Substitutions in an antibody Fv against PqqD

The target is coenzyme PQQ synthesis protein D (PqqD) from Actinomycetes: METFLRSELELAVTEYGAVLLDLRDGQYWQLSRTAARVVQALRDGRGRDGAVADLTSHFDVAVERARQDVDTLLDELRSAGLAVR

The starting Fv, numbered sequentially along each chain: VH: QVQLQESGPGLVKPSETLSLTCTVSGYSISSGYHWGWIRQPPGKGLEWIGSIGANGKANYNPSLKTRVTISVDTSKNQFSLKLSSVTAADTAVYYCARLYMTLSDLLIPLGEPKMIWGQGTMVTVSS VL: QSALTQPPSASGSPGQSVTISCTGTSSDIGGYNYVSWYQQHPGKAPKLMIYEDSKRPSGVPDRFSGSKSGNTASLTVSGLQAEDEADYYCSSIGDSRTLVFGGGTKLTVL

All structures and outcomes here are computed predictions, not laboratory measurements.

1. Q: Heavy-chain Ser31 and His34 in CDR-H1 only graze the target, while Asn55 in CDR-H2 rests against target Arg78 and hydrogen-bonds to Ser79. What do p.Ser31Gly, p.His34Phe and p.Asn55Asp do to the predicted strength of the complex? A: They strengthen it greatly, and this variant becomes the parent. Asp55 keeps those contacts, and Phe34 settles against target Ser79. Closer packing and an acid beside target Arg78 may help, but no substitution is isolated.

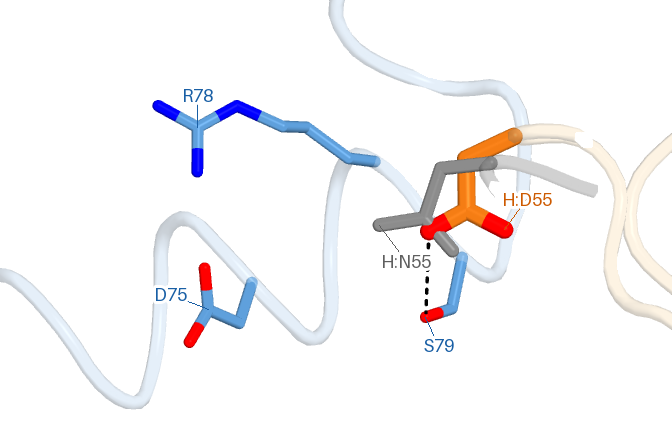
Heavy-chain p.Asn55Asp beside target Asp75, Arg78 and Ser79, with the old side chain gray, the new orange and target residues blue. Dashes in these pictures mark polar contacts in a single prediction; the text counts only contacts that most of the models share.

2. Q: Heavy-chain Phe34 lies against Ser79 on a target helix. Does p.Phe34Tyr reduce affinity? A: Yes, predicted affinity falls sharply, so the parent stays. Tyr34 hardly reaches that serine, suggesting the added hydroxyl fits poorly.

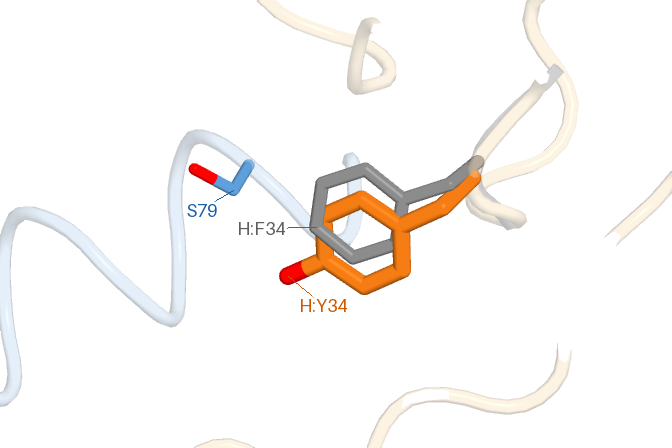
Heavy-chain p.Phe34Tyr beside target Ser79.

3. Q: Heavy-chain Gly111 in CDR-H3 just brushes Tyr28 on a target strand. Is the p.Gly111Asn variant a better binder than the parent? A: Yes, it is predicted to be far better and becomes the parent. Asn111 hydrogen-bonds to the backbone of target Gly26 and Tyr28 and packs against Gln27 and Tyr28, probably anchoring the loop with an amide that glycine lacks. Heavy-chain Tyr27, Gly32 and Tyr33 gain CDR-H1 contacts with target Gln27, although heavy-chain Asp55 and Leu110 lose hydrogen bonds to target Ser79 and Gln27, respectively.

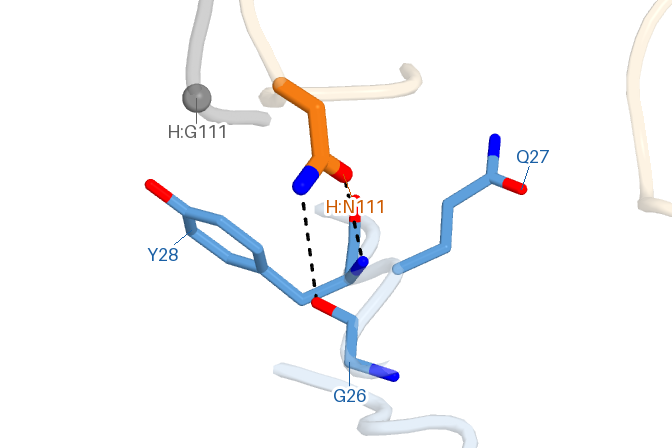
Heavy-chain p.Gly111Asn with target Gly26, Gln27 and Tyr28.

4. Q: Heavy-chain Ile108 in CDR-H3 pairs backbone to backbone with target Gln30. Could p.Ile108Arg boost binding? A: No, predicted binding drops steeply, and the parent stays. Arg108 keeps the pairing and adds a hydrogen bond to Gln30, while the CDR-H1 contacts with target Gln27 disappear. Beta-branched isoleucine may better support this strand-like stretch.

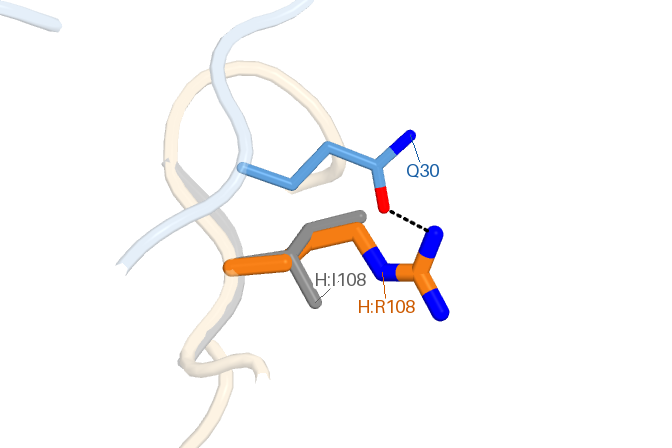
Heavy-chain p.Ile108Arg with target Gln30.

5. Q: The backbones of heavy-chain Gly32, Ile108 and Leu110 hydrogen-bond to target Gln27, Gln30 and Tyr28, respectively, and Leu110 lies along that strand. Is a variant with p.Gly32His, p.Ile108Asn and p.Leu110Tyr a downgrade? A: Yes, a large predicted downgrade, and it is dropped. No reliable pose emerges. Bulkier residues at 32 and 110 might crowd the strand, but the cause is unresolved.

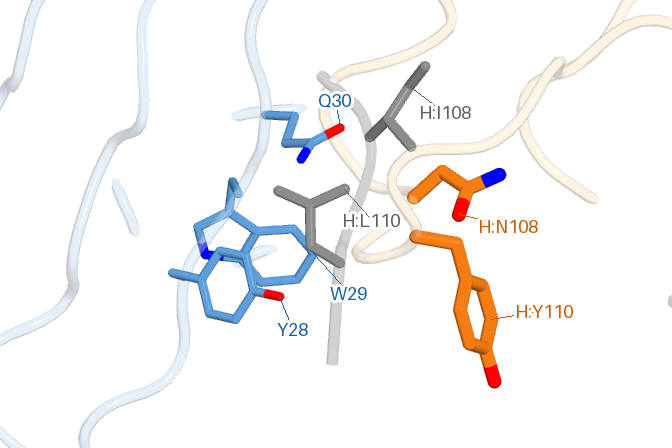
Heavy-chain p.Leu110Tyr and p.Ile108Asn with target Tyr28, Trp29 and Gln30.

6. Q: Heavy-chain Pro109 in CDR-H3 rests on target Trp29. Does p.Pro109Arg make the binder stickier? A: No, it is modelled as less sticky, and the parent stays. Arg109 still meets Trp29 and hydrogen-bonds to target Gln27, which loses its CDR-H1 contacts. That exchange may be unfavorable in this parent, though the contacts do not settle it.

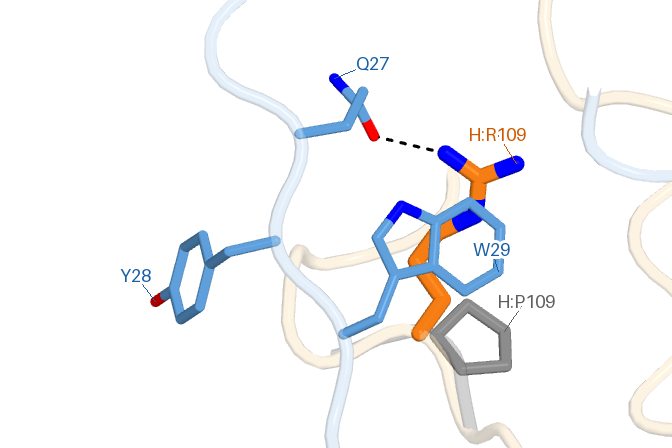
Heavy-chain p.Pro109Arg with target Gln27, Tyr28 and Trp29.

7. Q: Heavy-chain Asp55 touches target Arg78 and Ser79; heavy-chain Leu106 pairs with target Ser32 and packs against Ala35, Thr72 and Leu73; heavy-chain Asn111 bonds to target Gly26 and Tyr28. What do p.Asp55Asn, p.Leu106Asn and p.Asn111Asp do to the complex? A: They are predicted to weaken it greatly and are discarded. The binder cannot be placed with confidence. Plausibly, Asn106 sacrifices hydrophobic packing, and the Asp111 side chain cannot donate hydrogen bonds to backbone carbonyls.

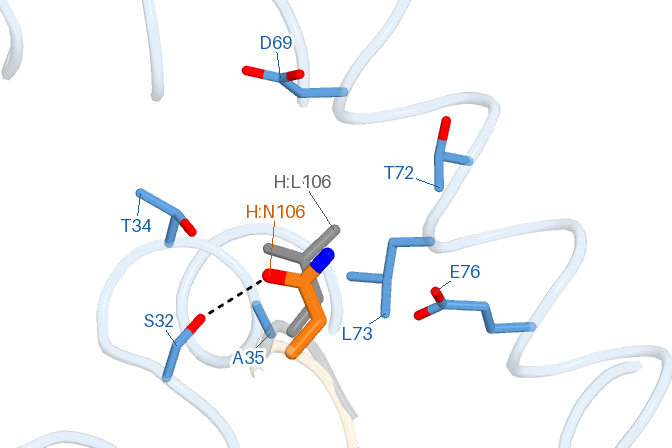
Heavy-chain p.Leu106Asn with target Ser32, Ala35, Thr72 and Leu73.

8. Q: Heavy-chain Ser30 in CDR-H1 has no consistent target contact. Does p.Ser30Thr reduce affinity? A: No, predicted affinity seems steady, and the parent is kept. Thr30 only skims target Arg24, as suits a conservative change at the rim.

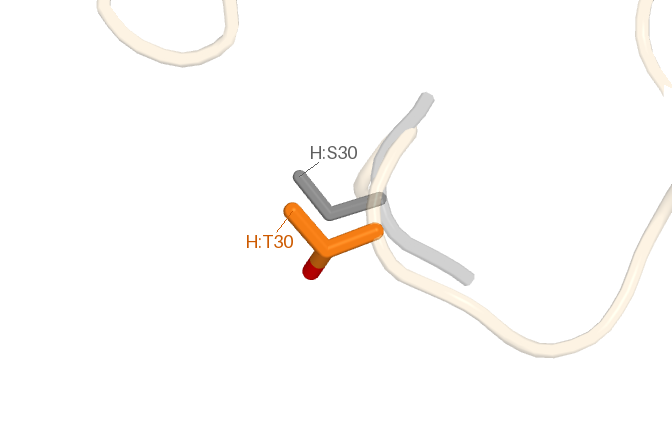
Heavy-chain p.Ser30Thr, with no target residue near enough to draw.

9. Q: Heavy-chain Ala54 in CDR-H2 shares a backbone hydrogen bond with target Ser79 and nestles against Ala80. Is the p.Ala54Thr variant a better binder? A: No, it is predicted to be much poorer, so alanine stays. Thr54 loses both interactions and only grazes target Arg78 through Gly81. Its branched side chain probably prevents a close approach to the helix end.

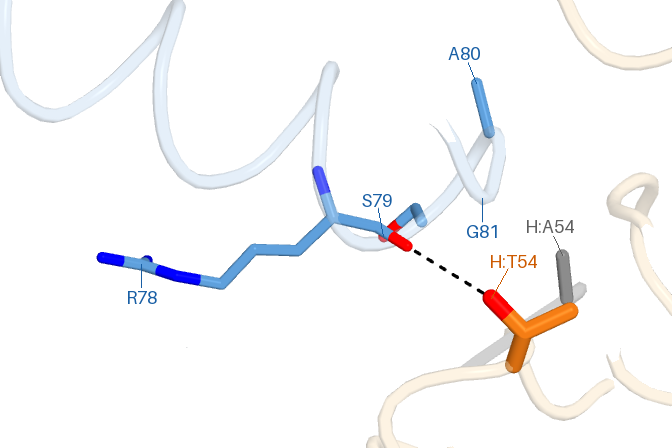
Heavy-chain p.Ala54Thr with target Arg78, Ser79, Ala80 and Gly81.

10. Q: Heavy-chain Leu107 sits among target Trp29, Glu76, Leu77 and Leu82, while its neighbors Ile108 and Pro109 meet target Gln30 and Trp29. Could p.Leu107Val, p.Ile108Leu and p.Pro109Glu boost binding? A: No, computed binding is far weaker, and the parent stays. The pose is too uncertain to assign contacts. Shorter valine may underfill the space between strand and helix, though the other substitutions could contribute.

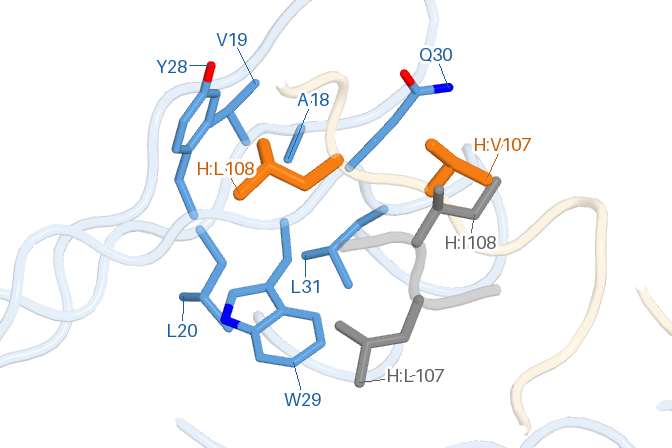
Heavy-chain p.Leu107Val and p.Ile108Leu, laid onto the parent's pose, with target Tyr28, Trp29, Gln30 and Leu31.

11. Q: Heavy-chain Gly31 brushes target Asp25, while heavy-chain Leu107 fills that largely hydrophobic space and Ile108 pairs with target Gln30. Do p.Gly31Ser, p.Leu107Gln and p.Ile108Leu amount to a downgrade? A: Yes, a severe one is predicted, and none is kept. No dependable pose appears. Burying polar glutamine may be costly, but this variant shares p.Ile108Leu with the previous one, so position 107 cannot take sole blame.

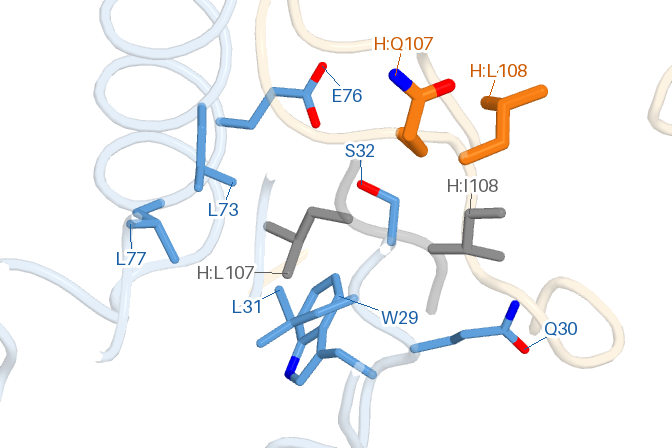
Heavy-chain p.Leu107Gln and p.Ile108Leu, laid onto the parent's pose, with target Trp29, Gln30, Glu76 and Leu77.

12. Q: In heavy-chain CDR-H3, Ser104 hydrogen-bonds to target Glu76, Ile108 to target Gln30, and Asn111 to target Gly26 and Tyr28. Do p.Ser104Asp, p.Ile108Thr and p.Asn111Met make the binder stickier? A: No, it is modelled as far less sticky, and the parent stays. Its placement is uncertain. Asp104 may repel target Glu76, and Met111 lacks the hydrogen-bonding amide.

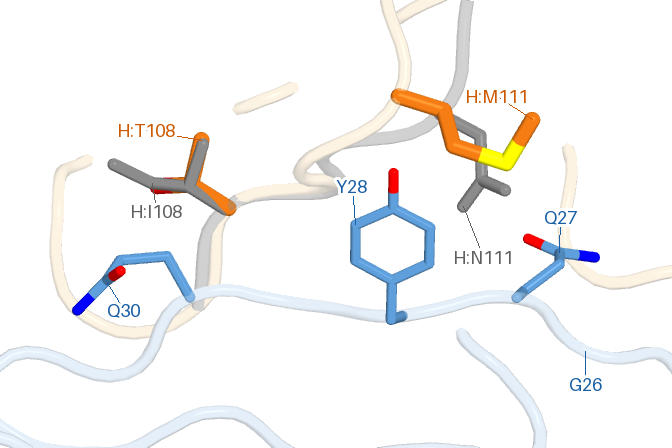
Heavy-chain p.Asn111Met and p.Ile108Thr with target Gly26, Gln27, Tyr28 and Gln30.

13. Q: Heavy-chain Phe34 and Pro109 lean on target Ser79 and Trp29, and heavy-chain Asp105 grazes target Ser32. What do p.Phe34His, p.Asp105Glu and p.Pro109Arg do to the complex? A: They are predicted to weaken it markedly and are dropped. Those contacts persist, and Arg109 bonds to target Gln27, which loses its CDR-H1 partners. Heavy-chain Asp55 also comes near the like-charged target Asp75. Losing the more hydrophobic ring may matter, but the contacts do not explain so large a fall.

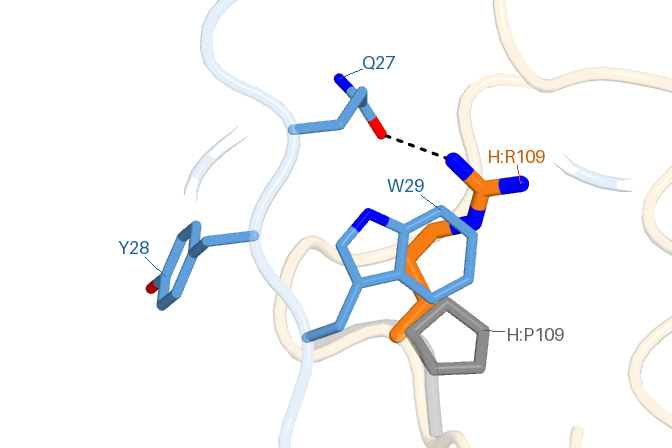
Heavy-chain p.Pro109Arg near target Gln27, Tyr28 and Trp29.

14. Q: Heavy-chain Gly31 and Leu103 lightly touch target Asp25 and Glu76, respectively, and heavy-chain Ser104 hydrogen-bonds to that glutamate. Do p.Gly31Val, p.Leu103Ile and p.Ser104Thr reduce affinity? A: Yes, predicted affinity decreases greatly, so the parent stays. The pose shifts: Val31 has no lasting contact, Ile103 meets target Asp69, and Thr104 loses the hydrogen bond. Added beta-branching may reshape the loops.

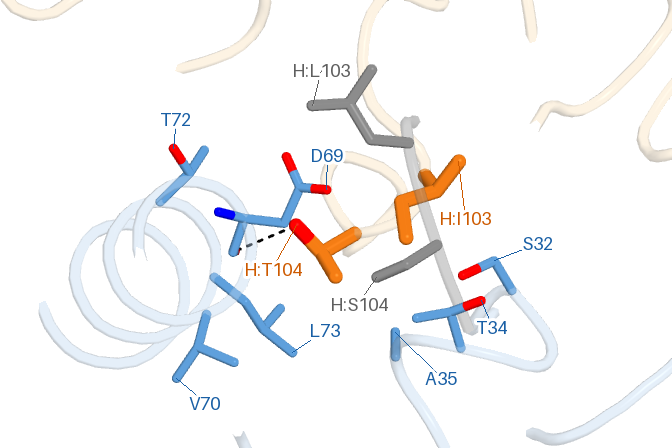
Heavy-chain p.Ser104Thr and p.Leu103Ile with target Asp69, Thr72 and Leu73, the parent laid onto the variant's pose.

15. Q: Heavy-chain Pro109 rests on target Trp29, while heavy-chain Ser30 and Lys114, the latter in CDR-H3, lack stable target contacts. Do p.Ser30Thr, p.Pro109Arg and p.Lys114Glu give a better binder? A: Yes, this variant is predicted to be better and becomes the parent. Arg109 keeps the Trp29 contact and bonds to target Gln27 in place of CDR-H1. Heavy-chain Leu103 and Leu110 gain packing on target Glu76 and Val19, while heavy-chain Asp55 nears target Asp75. Most of this also happens in the weaker variant 6, and neither Thr30 nor Glu114 steadily touches the target, so contacts do not explain the gain. Glu114 might offset the charge of Arg109, but it is never tested alone.

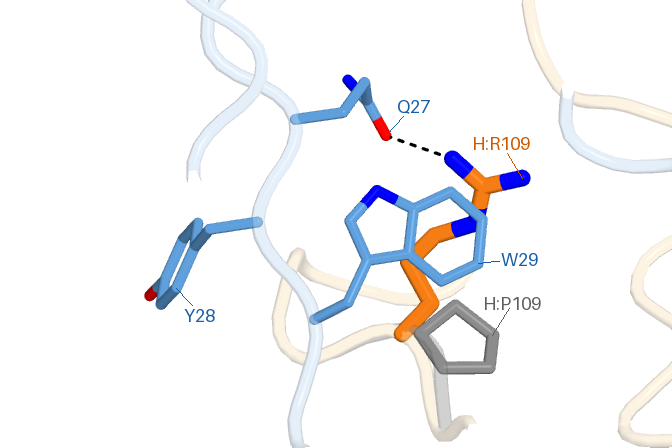
Heavy-chain p.Pro109Arg beside target Gln27, Tyr28 and Trp29.

16. Q: Heavy-chain Leu107 lies between target Trp29 and the helix, while heavy-chain Leu110 and Asn111 pack along the strand and bond to target Tyr28. Could p.Leu107Asn, p.Leu110Ile and p.Asn111His boost binding? A: No, predicted binding is much reduced, and the parent stays. No trustworthy pose results. A polar residue at 107 and altered shapes along the strand may each disturb the fit.

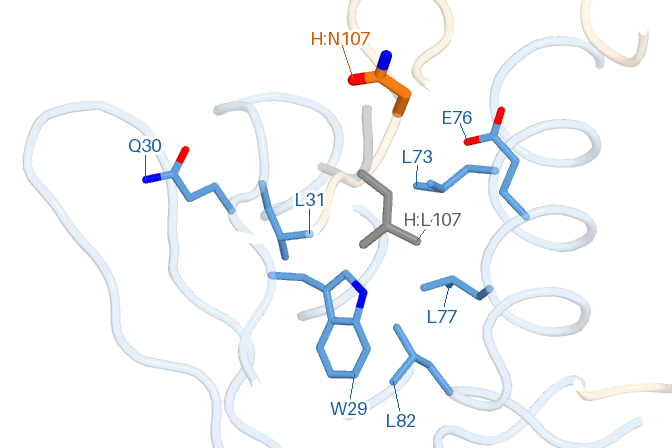
Heavy-chain p.Leu107Asn with target Trp29, Glu76, Leu77 and Leu82.

Variant 15 is the best overall, with a confidently modelled interface and far better predicted binding than the start. It carries heavy-chain p.Ser30Thr, p.Ser31Gly, p.His34Phe, p.Asn55Asp, p.Pro109Arg, p.Gly111Asn and p.Lys114Glu.

Its sequence: VH: QVQLQESGPGLVKPSETLSLTCTVSGYSITGGYFWGWIRQPPGKGLEWIGSIGADGKANYNPSLKTRVTISVDTSKNQFSLKLSSVTAADTAVYYCARLYMTLSDLLIRLNEPEMIWGQGTMVTVSS VL: QSALTQPPSASGSPGQSVTISCTGTSSDIGGYNYVSWYQQHPGKAPKLMIYEDSKRPSGVPDRFSGSKSGNTASLTVSGLQAEDEADYYCSSIGDSRTLVFGGGTKLTVL

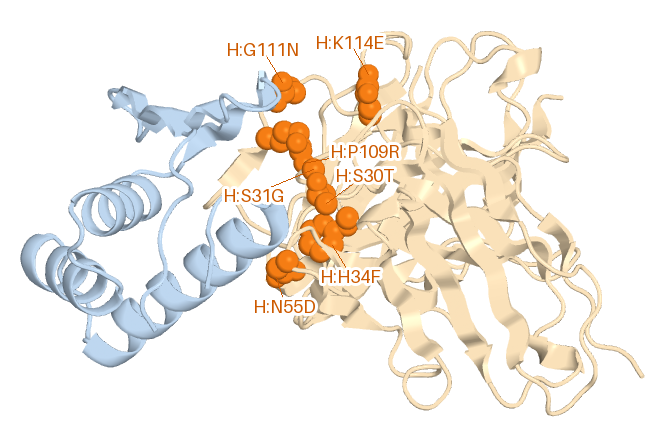
The final complex, with the target pale blue, the binder pale orange and side chains that differ from the start as orange spheres.

The predictions favor a heavy-chain CDR-H3 that pairs its backbone with target Tyr28, Gln30 and Ser32. It carries hydrophobic leucines at 106, 107 and 110, isoleucine at 108, a small hydrogen-bond donor at 104 for target Glu76, and an amide at 111. Of these, only 108 and 111 are tested singly. At the target helix, they favor heavy-chain Phe34 and a small Ala54 beside target Ser79, with heavy-chain Lys57 and light-chain Arg97 forming salt bridges to target Asp75.

In the heavy chain, they disfavor Tyr34, Thr54 and Arg108, as well as combinations that make 106 or 107 polar or remove Asn111. Arg109 depends on its company: it is favored here only alongside Thr30 and Glu114.